# Mutating a nanobody against a thioredoxin domain protein

The target is a thioredoxin domain-containing protein from a viral metagenome.

Target sequence: MTSKQIIASFENRNEFLKLLEANPGLVIVKLGATWCNPCKAIAPVVHAFFASSPQNVICADIDVDESFDLYAVLKQKKMVNGIPVILLFKKGNVSFIPNDSVTGSGATELDAFFKRCNVHLKSVNNL

Starting nanobody, numbered sequentially rather than by an antibody scheme: EVQLVESGGGVVQPGGSLRLSCAASGFTSNIIFMYWYRQAAGIERELIASIRPTGKARYVDSVKGRFTISRDNSENTMYLQMNSLRAEDTGLYYCTAEVAVHETEDRAILKDYWGQGTLVTVSS

Backbone model:
């Protein structure tokens, strides 16, 4: 059984933009930190979703300490207002503005977000 | 009262050096990150370096090898040593601090504080 690879960091914002240009379907990025208790609380459910996702869904679980430049640009553009946050980018989106997002550790909101991810993926796969 | 006060800016010739300081006071929450930004006239503020409480530092490519960020946690002071300065390094240099100001069971709320800036001019 092959484990799905999860990106752990981006060296800089341009590395992330290059990934968006090569996006095969969806790019989903979780931002959190080791000092953030609600970030740790959602880790199992987020990792389960990532592990079950198809190969054309690229998953990243990044620490804002380790991916500082990407975090800085997202914060400056107001795409991140707190952590944890999960951002979704559809194939064709080559900007820092996500197509969808969820912030916080609320179970209902996370479940709804993951269902929307599946809808977005179905839409992309039918093109 | 929360304050970040930069110092050490000035006029220097190309190839010269400056050391900037940022003194932080009045914080009631732990500072998570400290950063240096710079702003040339007519351009958006540019992140140039960050430092964690552990002392781990990160730099953008344009300053790697020339600038060094450091931090004295006992005095809540951050430094930026700038060597081999170039005309394009001219600008207003800001110190910033990011803190976790409110912790809910749902999320960590982050707030940035900014200093007023210290001017660096690199010209002959």
């Amino acid at each position: 059984m092959t484990s799905k690879q999860i990106i752990a960091s981006f060296e800089n914002r341009n590395e992330f933009l290059k990934l968006l240009e090569a996006n095969p379907g969806l790019v989903i990025v979780k931002l959190g930190a080791t000092w953030c208790n609600p970030c740790k609380a959602i880790a199992p459910v987020v990792h389960a979703f990532f592990a079950s996702s198809p190969q054309n869904v690229i998953c990243a679980d990044i620490d804002v300490d380790e991916s500082f430049d990407l975090y800085a640009v997202l914060k400056q553009k107001k795409m991140v207002n707190g952590i944890p946050v999960i951002l979704l980018f559809k194939k064709g989106n080559v900007s820092f503005i996500p197509n969808d997002s969820v912030t916080g550790s609320g179970a209902t909101e996370l479940d709804a977000f993951f269902k929307r991810c599946n809808v977005h993926l179905k839409s992309v796969n039918n093109l | 009262e929360v304050q970040l006060v930069e110092s050490g800016g000035g006029v220097v010739q190309p190839g010269g050096s400056l050391r900037l300081s940022c003194a932080a006071s009045g914080f009631t929450s732990n500072i998570i990150f400290m950063y240096w930004y710079r702003q040339a006239a007519g351009i958006e503020r540019e992140l140039i370096a960050s430092i964690r409480p552990t002392g781990k530092a990160r730099y953008v490519d344009s300053v790697k090898g020339r600038f060094t960020i450091s931090r004295d946690n006992s005095e809540n002071t951050m430094y930026l040593q700038m060597n081999s300065l170039r005309a394009e390094d001219t600008g207003l240099y800001y110190c910033t601090a990011e803190v976790a100001v409110h912790e809910t069971e749902d999320r960590a709320i982050l707030k940035d504080y900014w200093g007023q800036g210290t001017l660096v001019t690199v010209s002959s």

Every structure and binding effect described here is computed, not measured.

## 1. Ile32→Val and Arg107→Gly

The binder's Ile32, in CDR1, rests against target Trp35, and its Arg107, in CDR3, against target Thr103. Would you expect shrinking both to loosen the hold? No, the predicted hold is about the same.

Val32 still reaches Trp35. Gly107 only grazes the target, but binder Leu110 gains contact with target Ile83, which may compensate. The starting design remains the parent sequence.

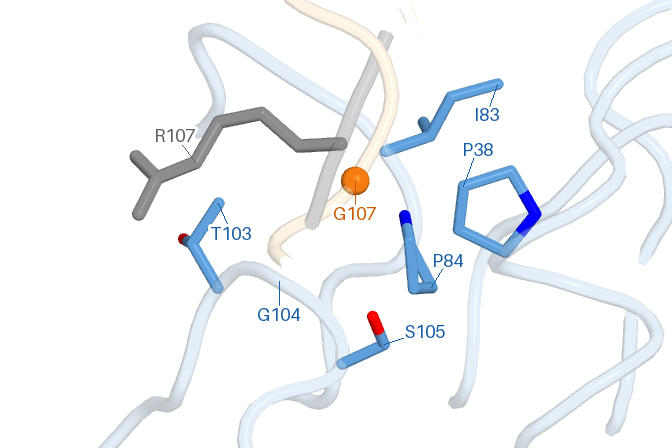
Arg107→Gly, with the old side chain gray, the new residue orange and target residues, including Ile83, Thr103 and Ser105, blue. Here and below, any dashes link polar atoms that lie close in one sampled model; the text goes by what most predictions agree on, which may be fewer bonds.

## 2. Ala108→Ser and Asp112→Trp

In CDR3, Ala108 shares a backbone hydrogen bond with target Ile83, and Asp112 forms a salt bridge with target Lys75. Does this mutant at least match the parent sequence? No, its predicted binding falls short.

No reliable bound structure emerges, so the lost charge pair and tryptophan's bulk are only possible causes. Neither mutation is kept.

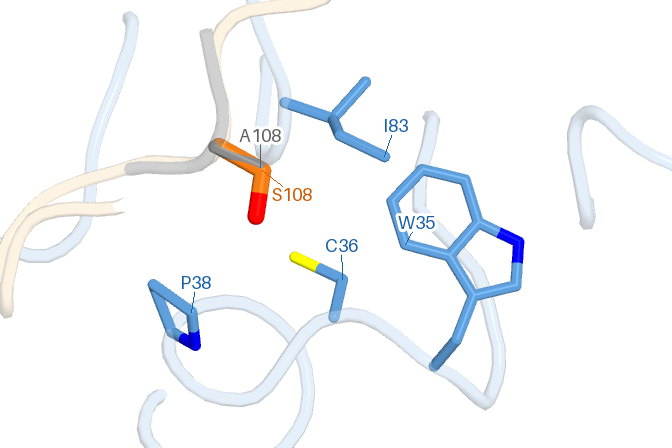
Ala108→Ser beside target Trp35, Cys36, Pro38 and Ile83.

## 3. Ala108→Leu

Ala108 holds target Ile83 through its backbone, with only a methyl group for a side chain. If only improvements count, does leucine qualify? It does: predicted binding goes up.

Leu108 keeps the hydrogen bond and nestles against target Trp35, Cys36 and Ile83, while binder Leu110 shifts from Trp35 to Ile83. Leucine probably fills a hydrophobic space that alanine leaves open. This mutant becomes the parent sequence.

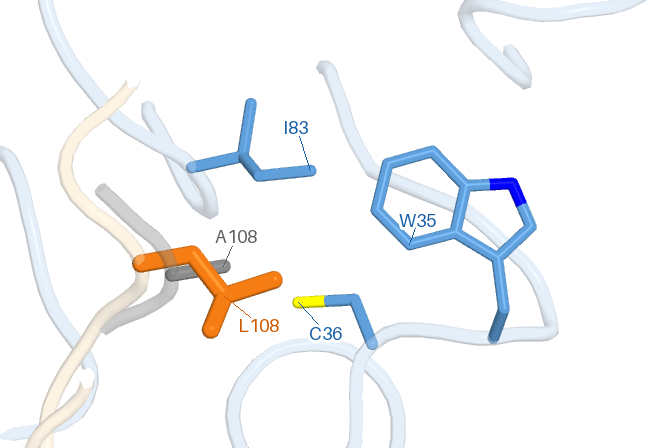
Ala108→Leu with target Trp35, Cys36 and Ile83.

## 4. Phe33→His and Arg52→Ala

Phe33 in CDR1 lies against target Val64 and Asp65. Arg52 in CDR2 touches target Trp35 and forms a salt bridge with Asp65. Is binding impaired by replacing both? Not at all; it is predicted to improve.

His33 hydrogen-bonds to Asp65, which Ala52 hardly reaches. A polar ring may suit that carboxylate better than phenylalanine does, though the two effects cannot be separated. Both mutations carry forward.

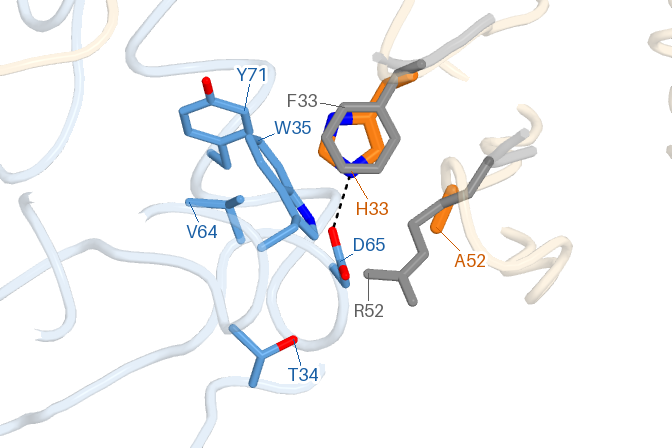
Phe33→His and Arg52→Ala near target Trp35, Val64, Asp65 and Tyr71.

## 5. Lys56→Leu and Asp112→Ser

Lys56 in CDR2 pairs with target Glu66, and Asp112 with target Lys75. Does a mutant with both made neutral bind more tightly than the parent sequence? No, its computed binding is weaker.

Leu56 leans on target Asp65 and Glu66, and Ser112 only brushes Lys75. Losing the salt bridges is the likely cost. The parent sequence stands.

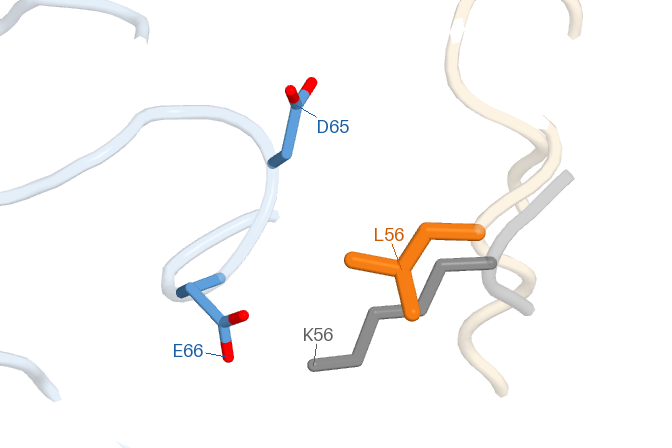
Lys56→Leu next to target Asp65 and Glu66.

## 6. Glu98→Asp and Glu105→Thr

In CDR3, Glu98 lies against target Tyr71, hydrogen-bonds to it and pairs with target Lys75. Glu105 just skims target Pro38 and Ser105. Would you expect these mutations to loosen the hold? Yes, the predicted hold loosens greatly.

Asp98 keeps both polar interactions and Thr105 stays peripheral. Packing between position 98 and Tyr71 is lost, as is that between binder Leu110 and target Ile83, but these shifts do not readily explain so large a drop. Both mutations are discarded.

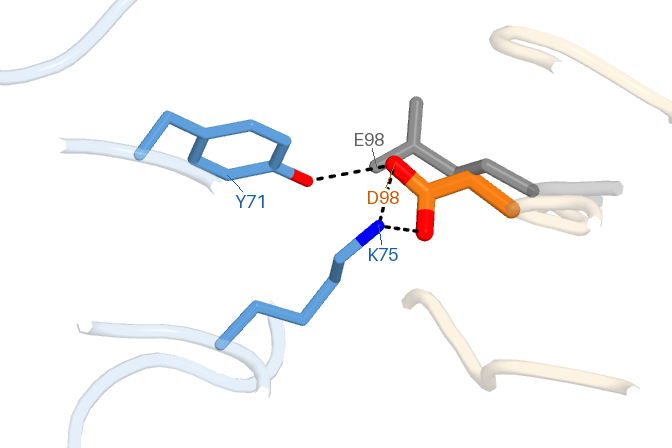
Glu98→Asp with target Tyr71 and Lys75.

## 7. Glu98→Asn and Glu105→Pro

Here Glu98, the partner of target Tyr71 and Lys75, becomes a neutral amide, and the peripheral Glu105 becomes proline. Is this mutant at least as good as the parent sequence? No, it is predicted to fall far short.

The modelled complex is too uncertain to read. Asparagine cannot form a salt bridge, and proline may distort CDR3, so either could be responsible. Neither is kept.

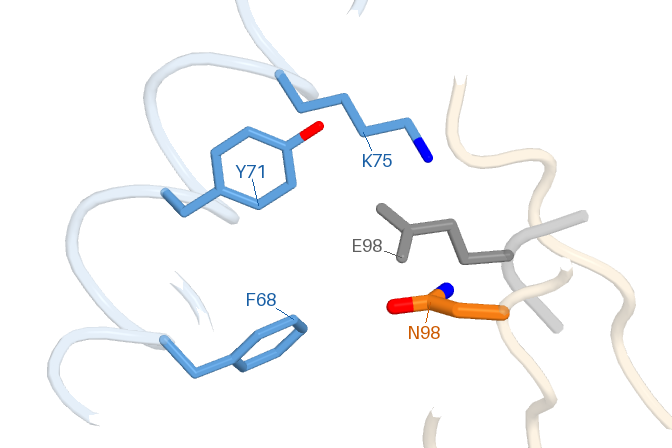
Glu98→Asn near target Phe68, Tyr71 and Lys75.

## 8. Arg58→Gly, Arg107→Gly and Leu110→Phe

Arg58 in CDR2 pairs with target Glu66 and touches Phe68. In CDR3, Arg107 contacts target Thr103 and Gly104, while Leu110 meets target Ile83 and shares a backbone hydrogen bond with Asn81. Does this trio count as an improvement? It does: computed binding rises.

Both glycines make little contact. Phe110 keeps the backbone bond and covers target Gly82 as well as Ile83, and binder His33 and Tyr35 gain packing against target Trp35 and Lys75, respectively. Broader packing may outweigh the lost arginine contacts, but no single mutation can take the credit. All three join the parent sequence.

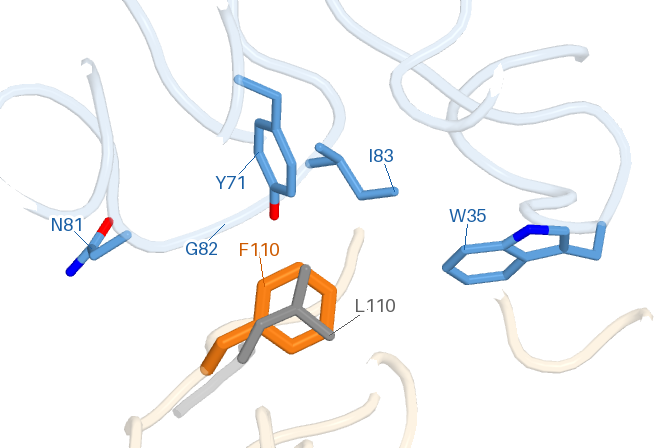
Leu110→Phe among target Trp35, Tyr71, Asn81, Gly82 and Ile83.

## 9. Ile32→Val and Ala100→Leu

Ile32 sits against target Trp35, whereas Ala100 in CDR3 has no lasting contact with the target. Does binding suffer when both change? No, it is enhanced in the prediction.

Val32 still meets Trp35, and Leu100 finds no consistent partner. Binder Phe110 now reaches Trp35 too, so the loops may settle differently, but the mutated residues' own contacts do not explain the gain. Both mutations are kept.

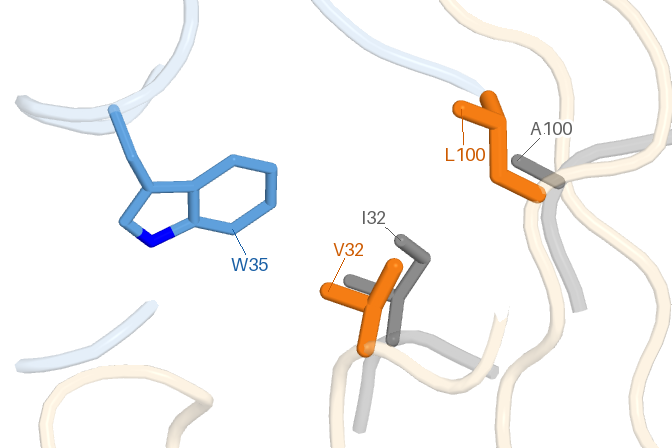
Ile32→Val and Ala100→Leu with target Trp35.

## 10. Tyr35→Glu and Lys56→His

The binder's Tyr35, in CDR1, lies against target Lys75 and hydrogen-bonds to it, and Lys56 pairs with target Glu66. Does this mutant bind more tightly than the parent sequence? No, predicted binding is far weaker.

Glu35 gains a salt bridge to Lys75, but His56 touches target Asp65 and no longer pairs with Glu66. Binder Glu98 also loses packing against target Tyr71. With binder Glu98 and Asp112 already around Lys75, another acid may crowd like charges together. The mutant is dropped.

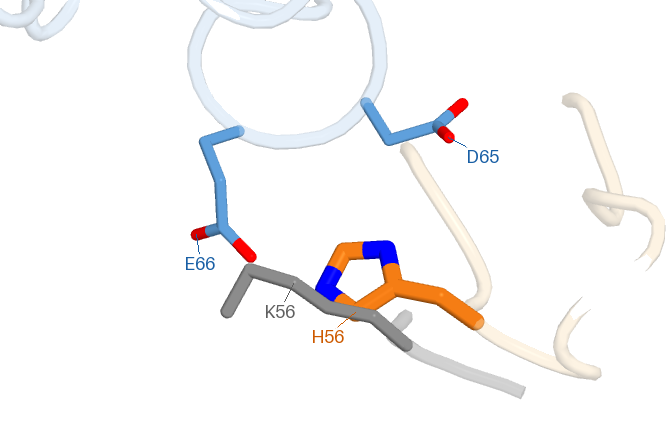
Lys56→His beside target Asp65 and Glu66.

## 11. Asp106→Asn

Asp106 in CDR3 hydrogen-bonds to target Ser105 through its backbone. Should removing its charge loosen the hold? No, the computed hold is essentially unchanged.

Asn106 keeps those bonds and adds a side-chain hydrogen bond and some packing with Ser105. The backbone probably does the important work here. The parent sequence retains Asp106.

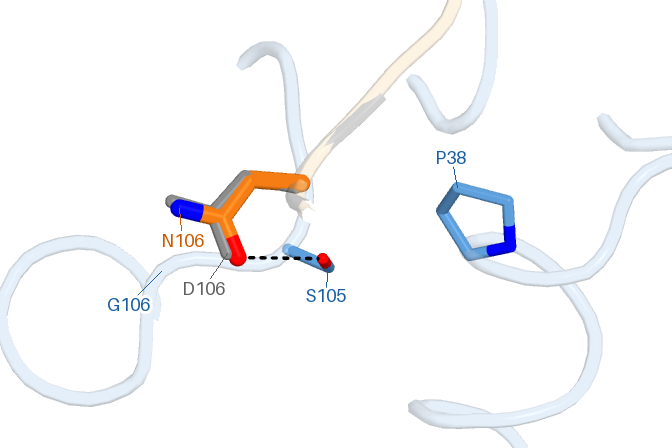
Asp106→Asn with target Pro38, Ser105 and Gly106.

## 12. His33→Met, Glu98→His and Asp106→Asn

His33 touches target Trp35 and hydrogen-bonds to Asp65, Glu98 engages target Tyr71 and Lys75, and Asp106 holds target Ser105. Does this mutant keep up with the parent sequence? No, its predicted binding is lower.

Met33 touches Asp65 without a hydrogen bond. His98 hydrogen-bonds to both partners but lacks the salt bridge. Asn106 keeps its backbone bonds and has little effect alone, so the cost likely lies at position 33, 98 or both. Nothing carries forward.

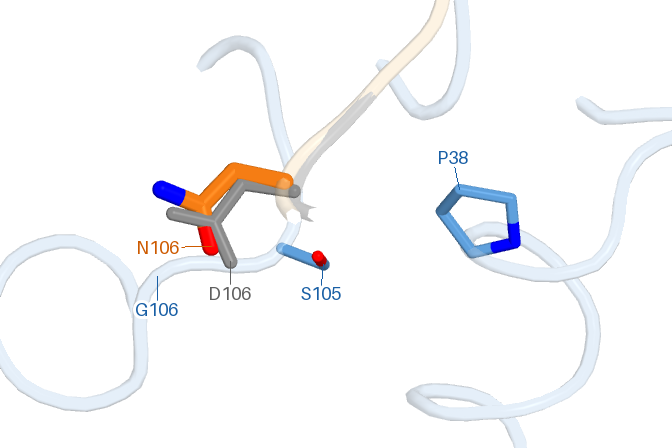
Asp106→Asn in this mutant, near target Pro38, Ser105 and Gly106.

## 13. His33→Glu, Thr54→Tyr and Asp112→Thr

His33 spans target Trp35 and Asp65, both of which Thr54 in CDR2 only brushes, and Asp112 pairs with target Lys75. Would this mutant earn a place on a shortlist of improvements? It would not: predicted binding drops sharply.

Glu33 puts a negative charge beside Asp65, Tyr54 scarcely meets Trp35, and Thr112 lets go of Lys75. Repulsion and a lost salt bridge plausibly add up. The parent sequence is unchanged.

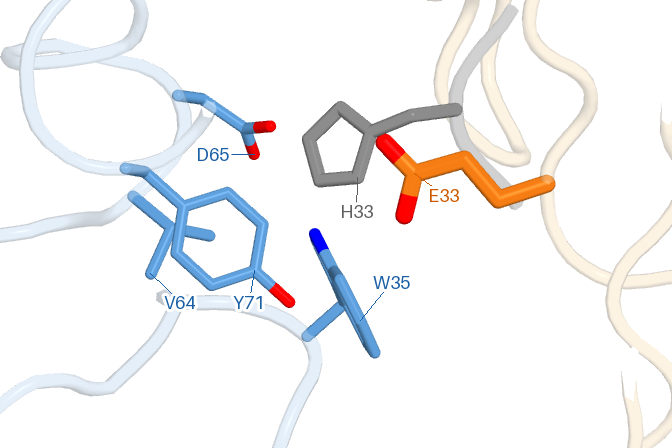
His33→Glu among target Trp35, Val64, Asp65 and Tyr71.

## 14. Ser50→Thr and Leu108→Glu

Ser50 in CDR2 touches target Phe68, and Leu108 sits against target Trp35, Cys36 and Ile83. Is binding impaired by these mutations? Yes, severely, according to the prediction.

Thr50 still meets Phe68. Glu108 keeps the backbone bond to Ile83 but loses leucine's packing, making a charge on this hydrophobic patch the likelier cause. Neither mutation is kept.

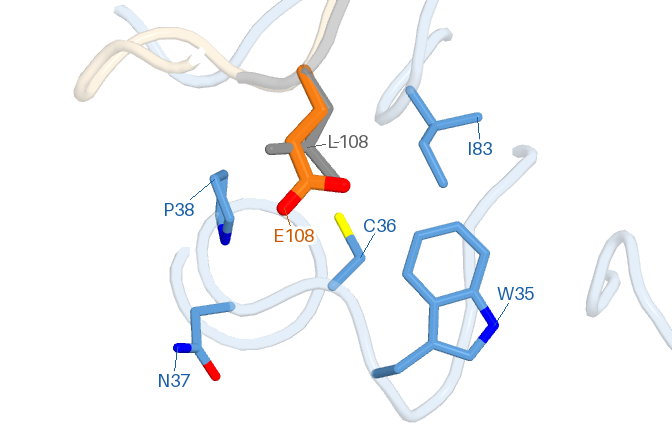
Leu108→Glu near target Trp35, Cys36, Pro38 and Ile83.

## 15. His33→Phe and Glu105→Pro

His33, which contacts target Trp35 and Asp65, reverts to phenylalanine, while Glu105, at the fringe of target Pro38 and Ser105, becomes proline. Is binding tighter than with the parent sequence? No, it is computed to be much weaker.

Phe33 lies against target Val64, Asp65 and Tyr71, giving up the Trp35 contact and the hydrogen bond. Pro105 remains peripheral but may strain the loop. Either could matter, and both are discarded.

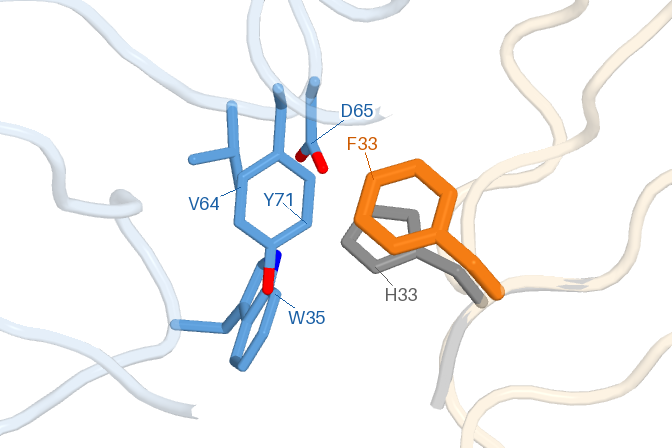
His33→Phe with target Trp35, Val64, Asp65 and Tyr71.

## What the predictions favor

The best design is mutant 9, predicted to bind far better than the start. It carries Ile32→Val, Phe33→His, Arg52→Ala, Arg58→Gly, Ala100→Leu, Arg107→Gly, Ala108→Leu and Leu110→Phe.

Final sequence: EVQLVESGGGVVQPGGSLRLSCAASGFTSNIVHMYWYRQAAGIERELIASIAPTGKAGYVDSVKGRFTISRDNSENTMYLQMNSLRAEDTGLYYCTAEVLVHETEDGLIFKDYWGQGTLVTVSS

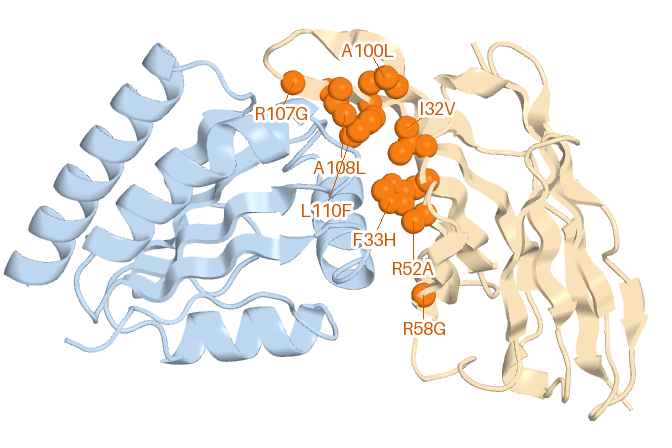
The final complex, with the target pale blue, the binder pale orange and side chains that differ from the start as orange spheres.

The predictions favor hydrophobic side chains around target Trp35, Cys36 and Ile83. Binder Leu108 is the clearest case, since it improves the design alone, with Phe110 and Val32 covering more of the patch. Backbone hydrogen bonds from binder positions 106, 108 and 110 pin CDR3 to target Ser105, Ile83 and Asn81.

The target's charged residues appear to want complementary partners, though this evidence comes from combined mutations. Target Asp65 suits a hydrogen-bonding histidine at binder position 33, and Glu66 a lysine at 56. Target Lys75 suits binder Tyr35, Glu98 and Asp112, with Glu98 also reaching target Tyr71. The starting arginines at 52, 58 and 107 can go, at least alongside the accompanying mutations.

The predictions argue against acids at binder positions 33, 35 and 108, proline at 105, and replacing Lys56, Glu98 or Asp112. Every mutant carrying one of those changes fares worse than its parent sequence.